# A minibinder against RpfG: side chains at the interface

The starting design is a 73-residue minibinder that lays a helix across a largely loop-built surface of RpfG, a bacterial response regulator and cyclic di-GMP phosphodiesterase.

Target sequence: MLAVYSRGPARLSAEEEEFLGALATQGAIAIDNSRLFGELERAKEELEEAYDLTLWGWAKAVELRDQETAGHTQRVTDLTLSLARTLGIPENDLVHVRRGAILHDVGKLGVPDAVLLKPGKLTEEEWAEMKKHPVLAYEWLSRIPFLQRALAIPYAHHEKWDGSGYPRGLKGPEIPLEARIFAVVDVYDALDSDRPYRKAWPRERVLEHVREQAGRHFDPEVAAAFLELLAQGSDPGTVPG

Starting binder: EVRDVKVEDTPDKLTLKIKGYKKDAIYKATYKGKVVEFPFQYDPEDEQSDIYGMNTVRFLTKKLGKPVEIEVE

Structure prediction before any mutation:
């Protein structure tokens, strides 16, 4: 609250007029600054929305080239975020987890068509080329400032708890938590979804597979938390039509 | 060693039905005079299975001229 005092009948000295003029100028500046911060905040939100739409576009381009099951990336992203909350990842960090999940396979754009699209089993050399996609994703995305905190999933989503994964062979807690989360969700969605080369597994068989892979492919704590999350009915997209 | 598959033709797709699945077998599909041989296997513990399963479907779709699904009976 701005208080102004008159020291006499409604007549102002030159100093008093100059002082009140300075206060009015300061008030106008403060109002303009408040408006500019509001405009900046809206522009920032619009820019982040545009970034996220662009990332979904990139993810869609990869999905179309791979002919991945429709909606896989969206479902896996949503489940990854739900499990991340359950495992205590702070809300402020979830935007970075989401972006990483959206972009997890973007590095496949750098894999040659002769390998990416080859029917039949890959040779050891072709498999080595395919296994480059997390490294390619890391190299490309690390150059983009707003994605610097979103690299864990693209780089590490093929690491396995027992150290048998790639590209680095990380073992146990060396694997970033969000990548350990993504690994469980990704396998779950793949087995729970129809593919043109195999039918979805019965739900109970998928859950048994997750239990069996705890301590091998999956972090046991993450696998347990995921199974508990599903038991609480946190997967509404699985209701038969 | 080369196994014929039944081809079921519907308006939207071809379903290639493998009866008596055998790991590492070569299968043969015939559709409207086109003959194509393809490997097929699936093992959920083999990460390559998902890669070449989809790629095999893509390859068959291109060769047979119609969207393809594979079904093991």
């Amino acid at each position: 609250m701005l208080a102004v005092y008159s020291r006499g009948p409604a007549r102002l000295s030159a100093e008093e007029e100059e002082f009140l003029g300075a206060l009015a100028t300061q008030g106008a500046i403060a109002i303009d600054n408040s408006r500019l911060f509001g405009e900046l905040e809206r522009a920032k939100e619009e820019l982040e929305e545009a970034y996220d739409l662009t990332l979904w576009g990139w993810a869609k381009a990869v999905e179309l080239r791979d002919q991945e099951t429709a909606g896989h990336t969206q479902r896996v992203t949503d489940l990854t975020l739900s499990l991340a909350r359950t495992l205590g990842i702070p809300e402020n960090d979830l935007v970075h987890v989401r972006r990483g999940a959206i972009l997890h396979d973007v590095g496949k754009l750098g894999v040659p068509d002769a390998v990416l699209l080859k029917p039949g089993k890959l040779t050891e050399e072709e498999w080595a080329e395919m296994k480059k996609h997390p490294v390619l994703a890391y190299e490309w995305l690390s150059r983009i400032p707003f994605l610097q905190r979103a690299l864990a999933i693209p780089y590490a989503h093929h690491e396995k708890w027992d150290g048998s994964g790639y590209p680095r062979g990380l073992k146990g807690p060396e694997i970033p938590l969000e990548a350990r989360i993504f690994a469980v969700v990704d396998v779950y969605d793949a087995l729970d979804s129809d593919r043109p080369y195999r039918k979805a597994w019965p739900r109970e068989r998928v859950l048994e597979h997750v239990r069996e892979q705890a301590g091998r492919h999956f972090d046991p704590e993450v696998a347990a938390a995921f199974l508990e999350l599903l038991a609480q009915g946190s997967d509404p997209g699985t209701v038969p039509g | 060693e080369v196994r014929d598959v039944k081809v079921e033709d519907t308006p939207d797709k071809l379903t290639l039905k493998i009866k008596g699945y055998k790991k590492d077998a070569i299968y043969k599909a015939t559709y409207k005079g086109k003959v194509v041989e393809f490997p097929f296997q699936y093992d959920p513990e083999d990460e390559q299975s998902d890669i070449y399963g989809m790629n095999t479907v893509r390859f068959l779709t291109k060769k047979l001229g119609k969207p393809v699904e594979i079904e093991v009976e």

The binder's helix runs from Glu47 and Gln48, beside target Trp127, to Arg58, beside target Arg65 to Gln67. One flank meets the target's Leu116 to Leu122 segment. The other meets target Pro196 to Arg198, joined there by a binder loop and strand.

All structures here are computed, as is every judgment that a change strengthens, weakens or maintains binding. Each variant is built on the running best and compared with it.

## The loop and the ends of the helix

Alanine in place of Pro39 is predicted to be harmless. This loop proline only grazes target Gly120, and alanine makes no lasting contact, so there seems little to lose. The starting design remains the running best.

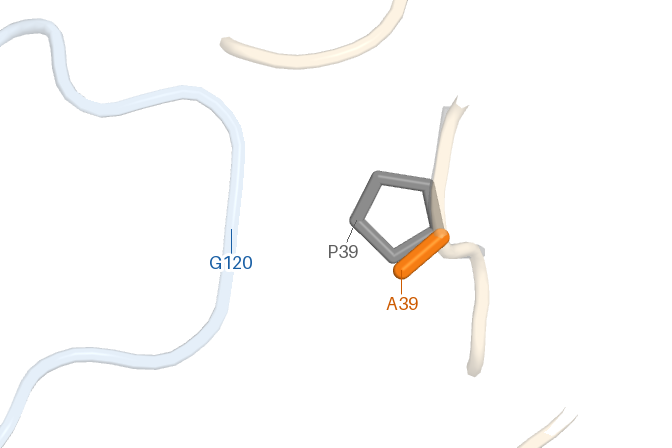
Alanine in place of Pro39 near target Gly120, with the old side chain gray, the new one orange and target residues blue. Here and below, any dashes link polar atoms that lie close in one sampled model; the description keeps to bonds found in a majority of the models.

With tyrosine in place of Glu47 and glutamine in place of Tyr52, the variant is expected to be a far weaker binder. The original helix residues rest against target Trp127 and target Gly120 and Lys121, respectively. The variant cannot be placed on the target reliably, so its contacts offer no explanation.

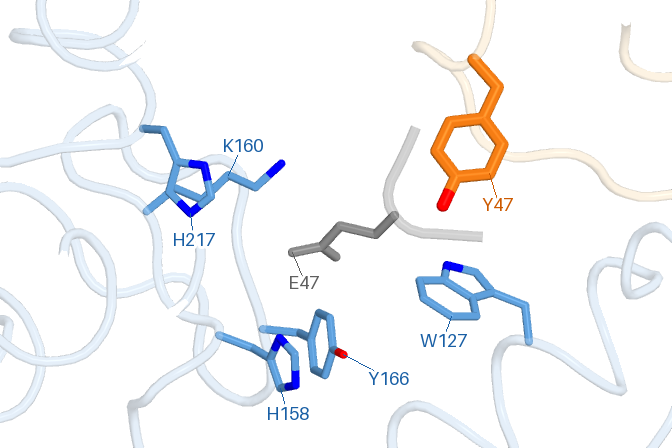
Tyrosine in place of Glu47, overlaid on the earlier design's pose, with target Trp127, His158, Lys160, Tyr166 and His217.

Tyrosine in place of Arg58, together with threonine in place of Ile70, is predicted to be harmful. Arginine hydrogen-bonds to the backbone of target Arg65 and Asp66 and lies against target Leu117, whereas tyrosine only touches target Gln67. On the strand, threonine keeps the backbone bond to target Pro196 and adds one to target Tyr197, so the arginine is the likelier loss. Binder Tyr42 also loses its bond to target Arg198.

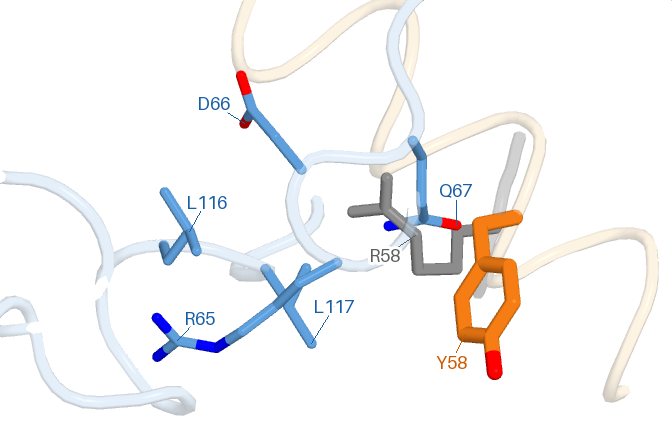
Tyrosine in place of Arg58, with target Arg65, Asp66, Gln67, Leu116 and Leu117.

Leucine in place of Asp50 and alanine in place of Arg58 are expected to give a weaker binder. Aspartate hydrogen-bonds to target Tyr197, which leucine can do only through its backbone. Alanine is too short to replace arginine's bonds and just brushes target Gln67. Either loss could be responsible.

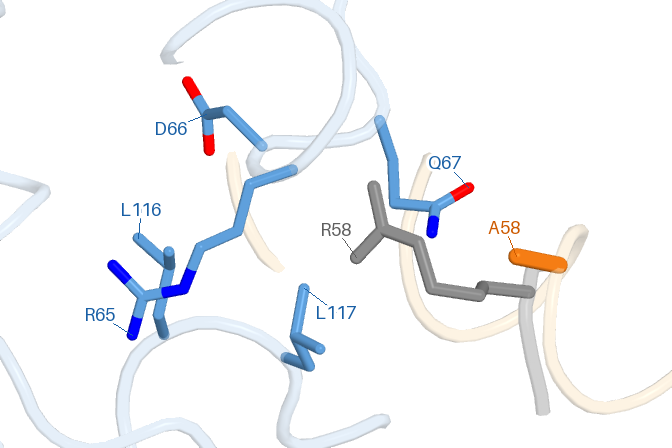
Alanine in place of Arg58, with target Arg65, Asp66, Gln67, Leu116 and Leu117.

Pairing leucine in place of Asp50 with valine in place of Phe59 is also predicted to be harmful. Leucine again bonds to target Tyr197 through its backbone, and valine keeps phenylalanine's contact with target Pro119. Binder Glu47 gains hydrogen bonds, while Arg58 loses its bond to target Arg65. The recurring leucine casts suspicion on position 50 without isolating it.

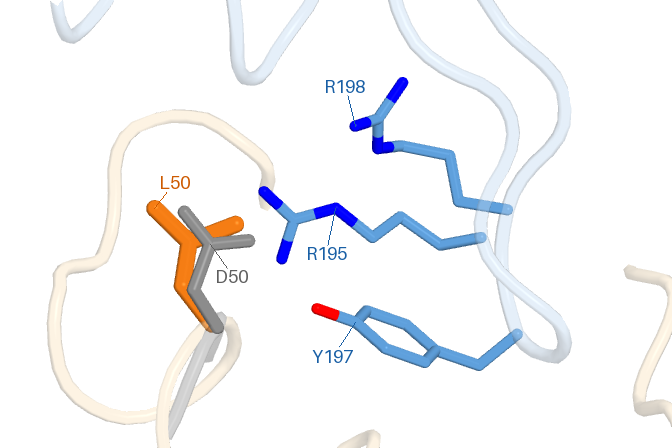
Leucine in place of Asp50, with target Arg195, Tyr197 and Arg198.

## The helix along the target's Pro119 loop

A variant with aspartate in place of Gln48 and threonine in place of Tyr52 is expected to be a weaker binder. Aspartate still touches target Trp127 but lacks glutamine's bond to the backbone of target Leu122. Threonine keeps target Gly120 but loses Lys121. Both shorter side chains seem to leave the loop less well covered.

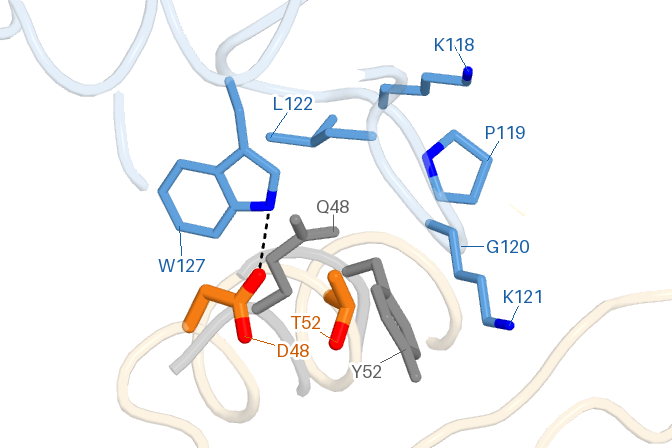
Threonine in place of Tyr52 and aspartate in place of Gln48, with target Lys118 to Leu122 and Trp127.

Tryptophan in place of Tyr52, combined with glycine in place of Asn55, is predicted to be helpful. The larger ring keeps the contacts with target Gly120 and Lys121. Glycine gives up asparagine's bonds to the backbone of target Leu116 and Lys118, and binder Gln48 and Arg58 each lose a bond too. However, binder Pro39 and Thr56 now rest on target Pro119, and Gln41 bonds to the backbone of target Lys121. Removing a side chain may let the loop settle closer, though neither substitution can take sole credit. This variant becomes the running best.

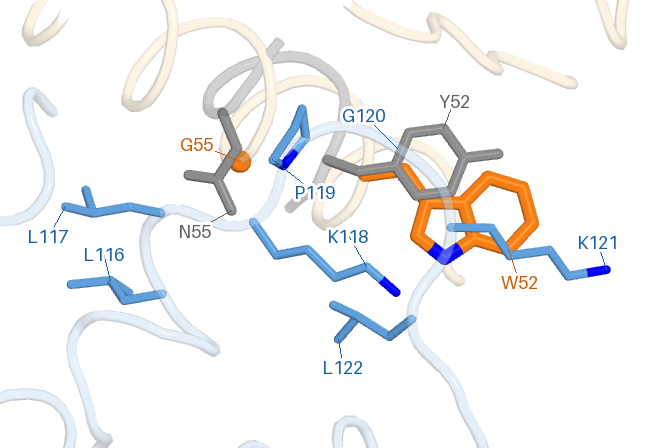
Glycine in place of Asn55 and tryptophan in place of Tyr52, with target Leu116 to Leu122.

Glutamate in place of Trp52 and lysine in place of Met54 are together predicted to be harmful. Glutamate retains target Lys121 but loses Gly120. Lysine forms salt bridges with target Asp66 and Glu68, yet gives up methionine's contacts with target Gln67 and Pro196 and approaches the like-charged target Lys108. Binder Glu47 also loses a salt bridge to target Lys160. The new ion pairs apparently do not repay these losses.

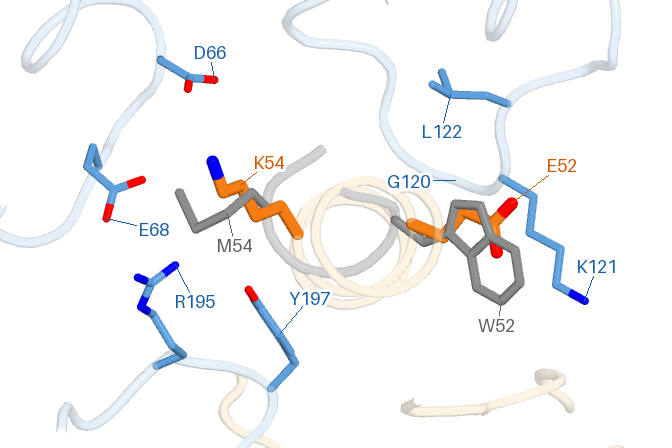
Lysine in place of Met54 and glutamate in place of Trp52, with target Asp66, Glu68, Gly120, Lys121, Arg195 and Tyr197.

## Polar contacts around the helix

Histidine in place of Gln41 and lysine in place of Arg58 are expected to make a weaker binder. Histidine loses the loop's bond to target Lys121. Arginine, in the running best, bonds to the backbone of target Asp66 and Leu116. Lysine keeps the former and adds a salt bridge there, but lets go of Leu116. Positive charge alone may not replace arginine's branched set of hydrogen-bond donors.

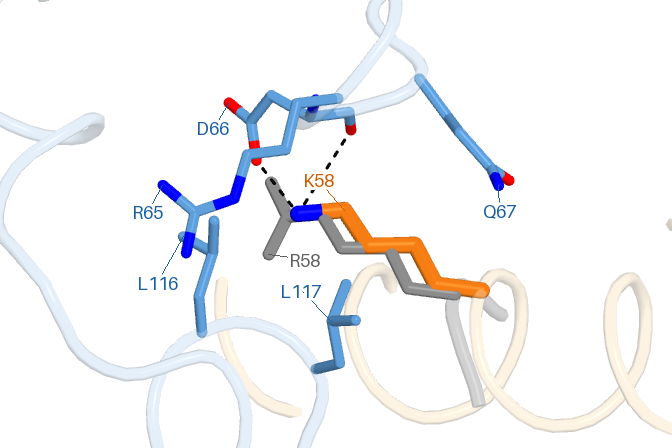
Lysine in place of Arg58, with target Arg65, Asp66, Gln67, Leu116 and Leu117.

Serine in place of Asp50, with glutamine in place of Glu69, is predicted to be harmful. Aspartate now both hydrogen-bonds to target Tyr197 and forms a salt bridge with target Arg198, while serine merely touches the tyrosine. The strand contact with target Pro196 survives, which points toward position 50.

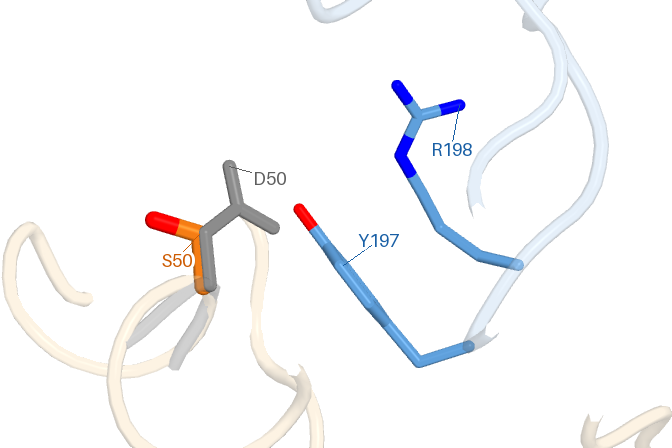
Serine in place of Asp50, with target Tyr197 and Arg198.

Glutamine in place of Thr56 is expected to yield a weaker binder. Both touch target Pro119, but only threonine bonds to the backbone of target Gly120. Binder Pro39 and Gln41 also lose their hold on that loop, despite gains elsewhere. A short hydroxyl-bearing side chain seems to suit this close approach.

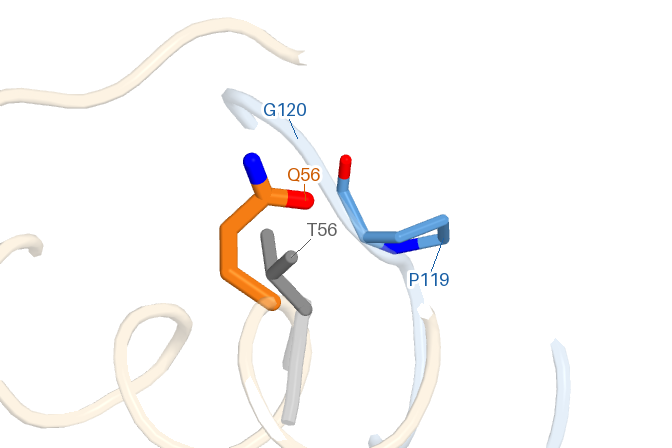
Glutamine in place of Thr56, with target Pro119 and Gly120.

## The face toward target Tyr197

The combination of lysine in place of Glu47 and isoleucine in place of Val57 is predicted to be harmful. Reversing the charge removes the salt bridge to target Lys160 and leaves only glancing contacts. Isoleucine, although larger than valine, keeps target Pro196 but loses Tyr197. Their separate costs are unknown.

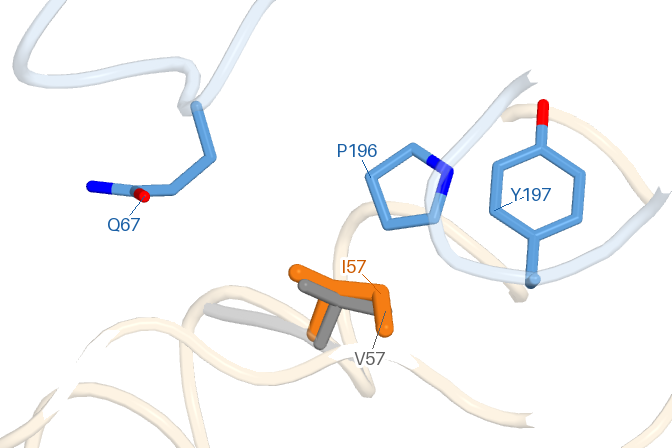
Isoleucine in place of Val57, with target Gln67, Pro196 and Tyr197.

With histidine in place of Tyr42 and leucine in place of Glu71, a much weaker binder is expected. The loop tyrosine lies against target Tyr197 and Arg198 and hydrogen-bonds to the arginine, while Glu71, on the strand, has no persistent target contact. Tyr42 is thus the more obvious suspect, but no dependable placement of the variant emerges to confirm it.

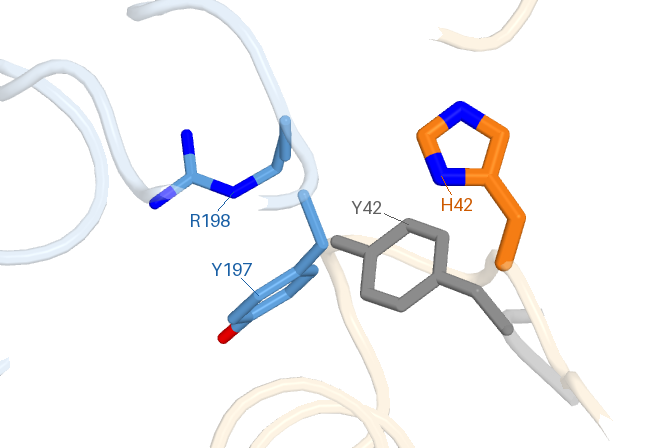
Histidine in place of Tyr42, with target Tyr197 and Arg198.

Alanine in place of Gly53 is predicted to be helpful. Glycine scarcely reaches target Tyr197, whereas the added methyl group sits against it, probably filling a small gap. Alanine also generally stabilizes helices. The gain comes even though binder Tyr42 and Asp50 lose their polar bonds to target Arg198, and Gln41 its bond to target Lys121. This variant is the new running best.

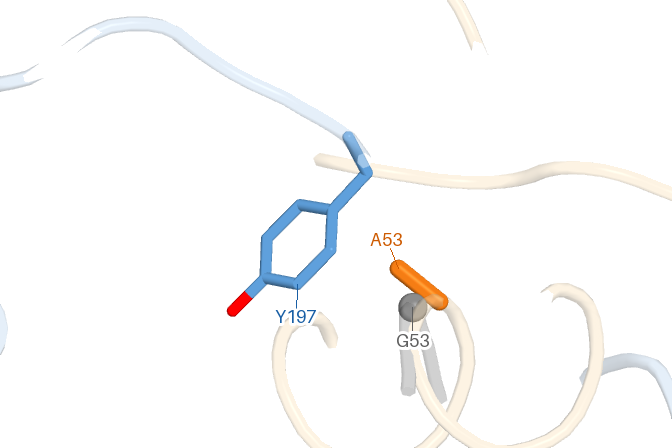
Alanine in place of Gly53, with target Tyr197.

Asparagine in place of Asp50 is expected to produce a weaker binder. Both touch and hydrogen-bond to target Tyr197, so the contacts do not explain the difference. Attraction to nearby target Arg198 may matter even without a salt bridge, which would also fit the leucine and serine variants.

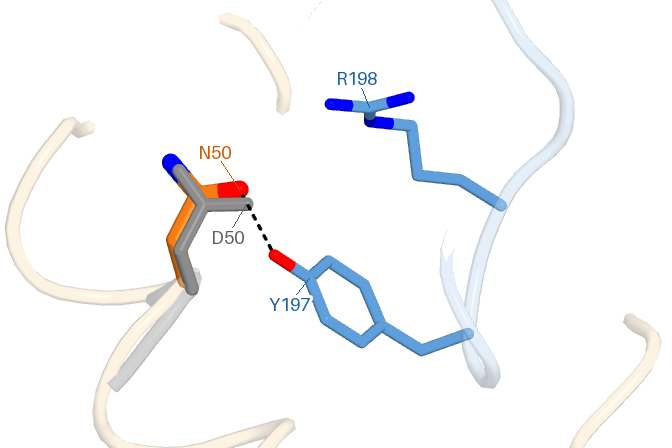
Asparagine in place of Asp50, with target Tyr197 and Arg198.

## Contacts with target Pro119 and Trp127

Tyrosine in place of Phe59 is predicted to be harmless. Either ring lies on target Pro119, and the hydroxyl finds no target partner. Binder Gln41 regains its bond to target Lys121 without evident benefit, and the running best keeps phenylalanine.

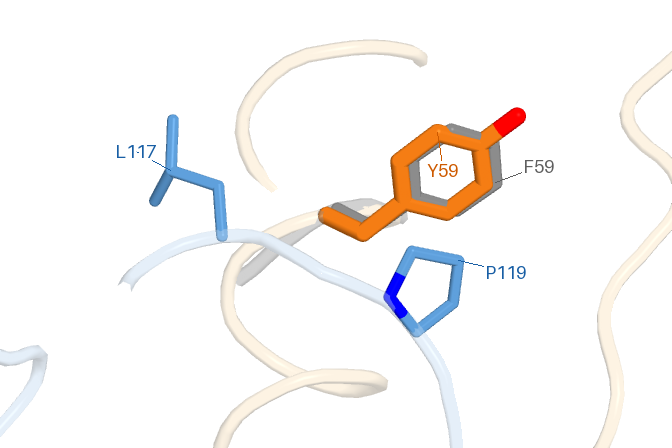
Tyrosine in place of Phe59, with target Leu117 and Pro119.

Tyrosine in place of Glu47 and tryptophan in place of Gln48 are predicted to be very harmful. Both rings meet target Trp127, as the glutamine did, but the salt bridge to target Lys160 disappears. A new one between binder Lys62 and target Asp113 does not compensate. Every variant lacking Glu47 fares worse, suggesting that its charge matters, although each carries another substitution.

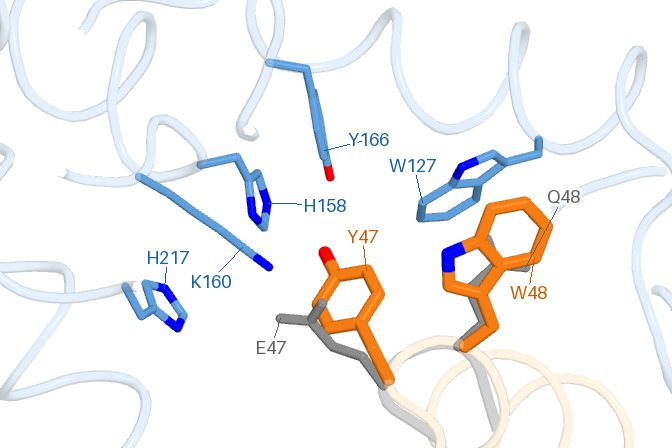
Tyrosine in place of Glu47 and tryptophan in place of Gln48, with target Trp127, His158, Lys160, Tyr166 and His217.

## What the RpfG surface favors

The best design overall carries Trp52, Ala53 and Gly55. Its interface is modelled with confidence, and it is expected to be a much stronger binder than the starting design.

Final binder: EVRDVKVEDTPDKLTLKIKGYKKDAIYKATYKGKVVEFPFQYDPEDEQSDIWAMGTVRFLTKKLGKPVEIEVE

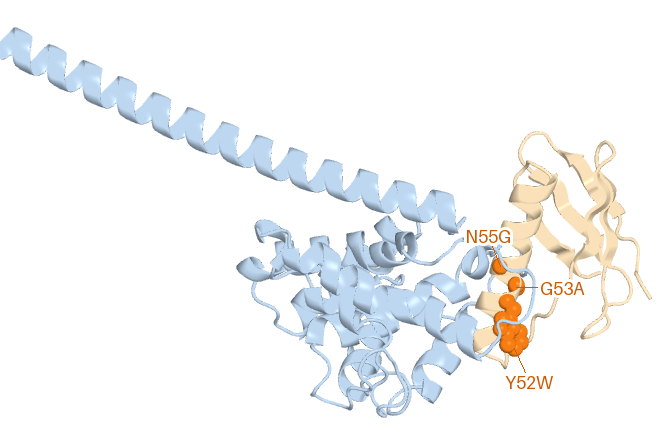
The whole final complex, with the target pale blue, the binder pale orange and side chains that differ from the start as orange spheres.

The predictions favor a helix fitted closely between the target's Pro119 and Tyr197 loops. Toward Pro119, the binder does best with tryptophan at 52 paired with glycine at 55, threonine at 56 to bond to the target backbone, and either phenylalanine or tyrosine at 59. Toward Tyr197, the favored set is alanine at 53, nonpolar Met54 and Val57, and the ring of Tyr42, with Ile70 bonding backbone to backbone with target Pro196.

Around this core, the predictions favor Asp50 near target Tyr197 and Arg198, Glu47 opposite target Lys160, and Arg58 reaching the backbone of target Asp66 and Leu116. They argue against neutralizing position 50, lengthening 56, or trading the ring at 52 for a smaller polar group. Aromatic bulk at 47 and 48 and lysine at 47, 54 or 58 also look unfavorable. Only the preferences at 50, 53, 56 and the tyrosine tolerance at 59 rest on single substitutions, so the rest are more tentative.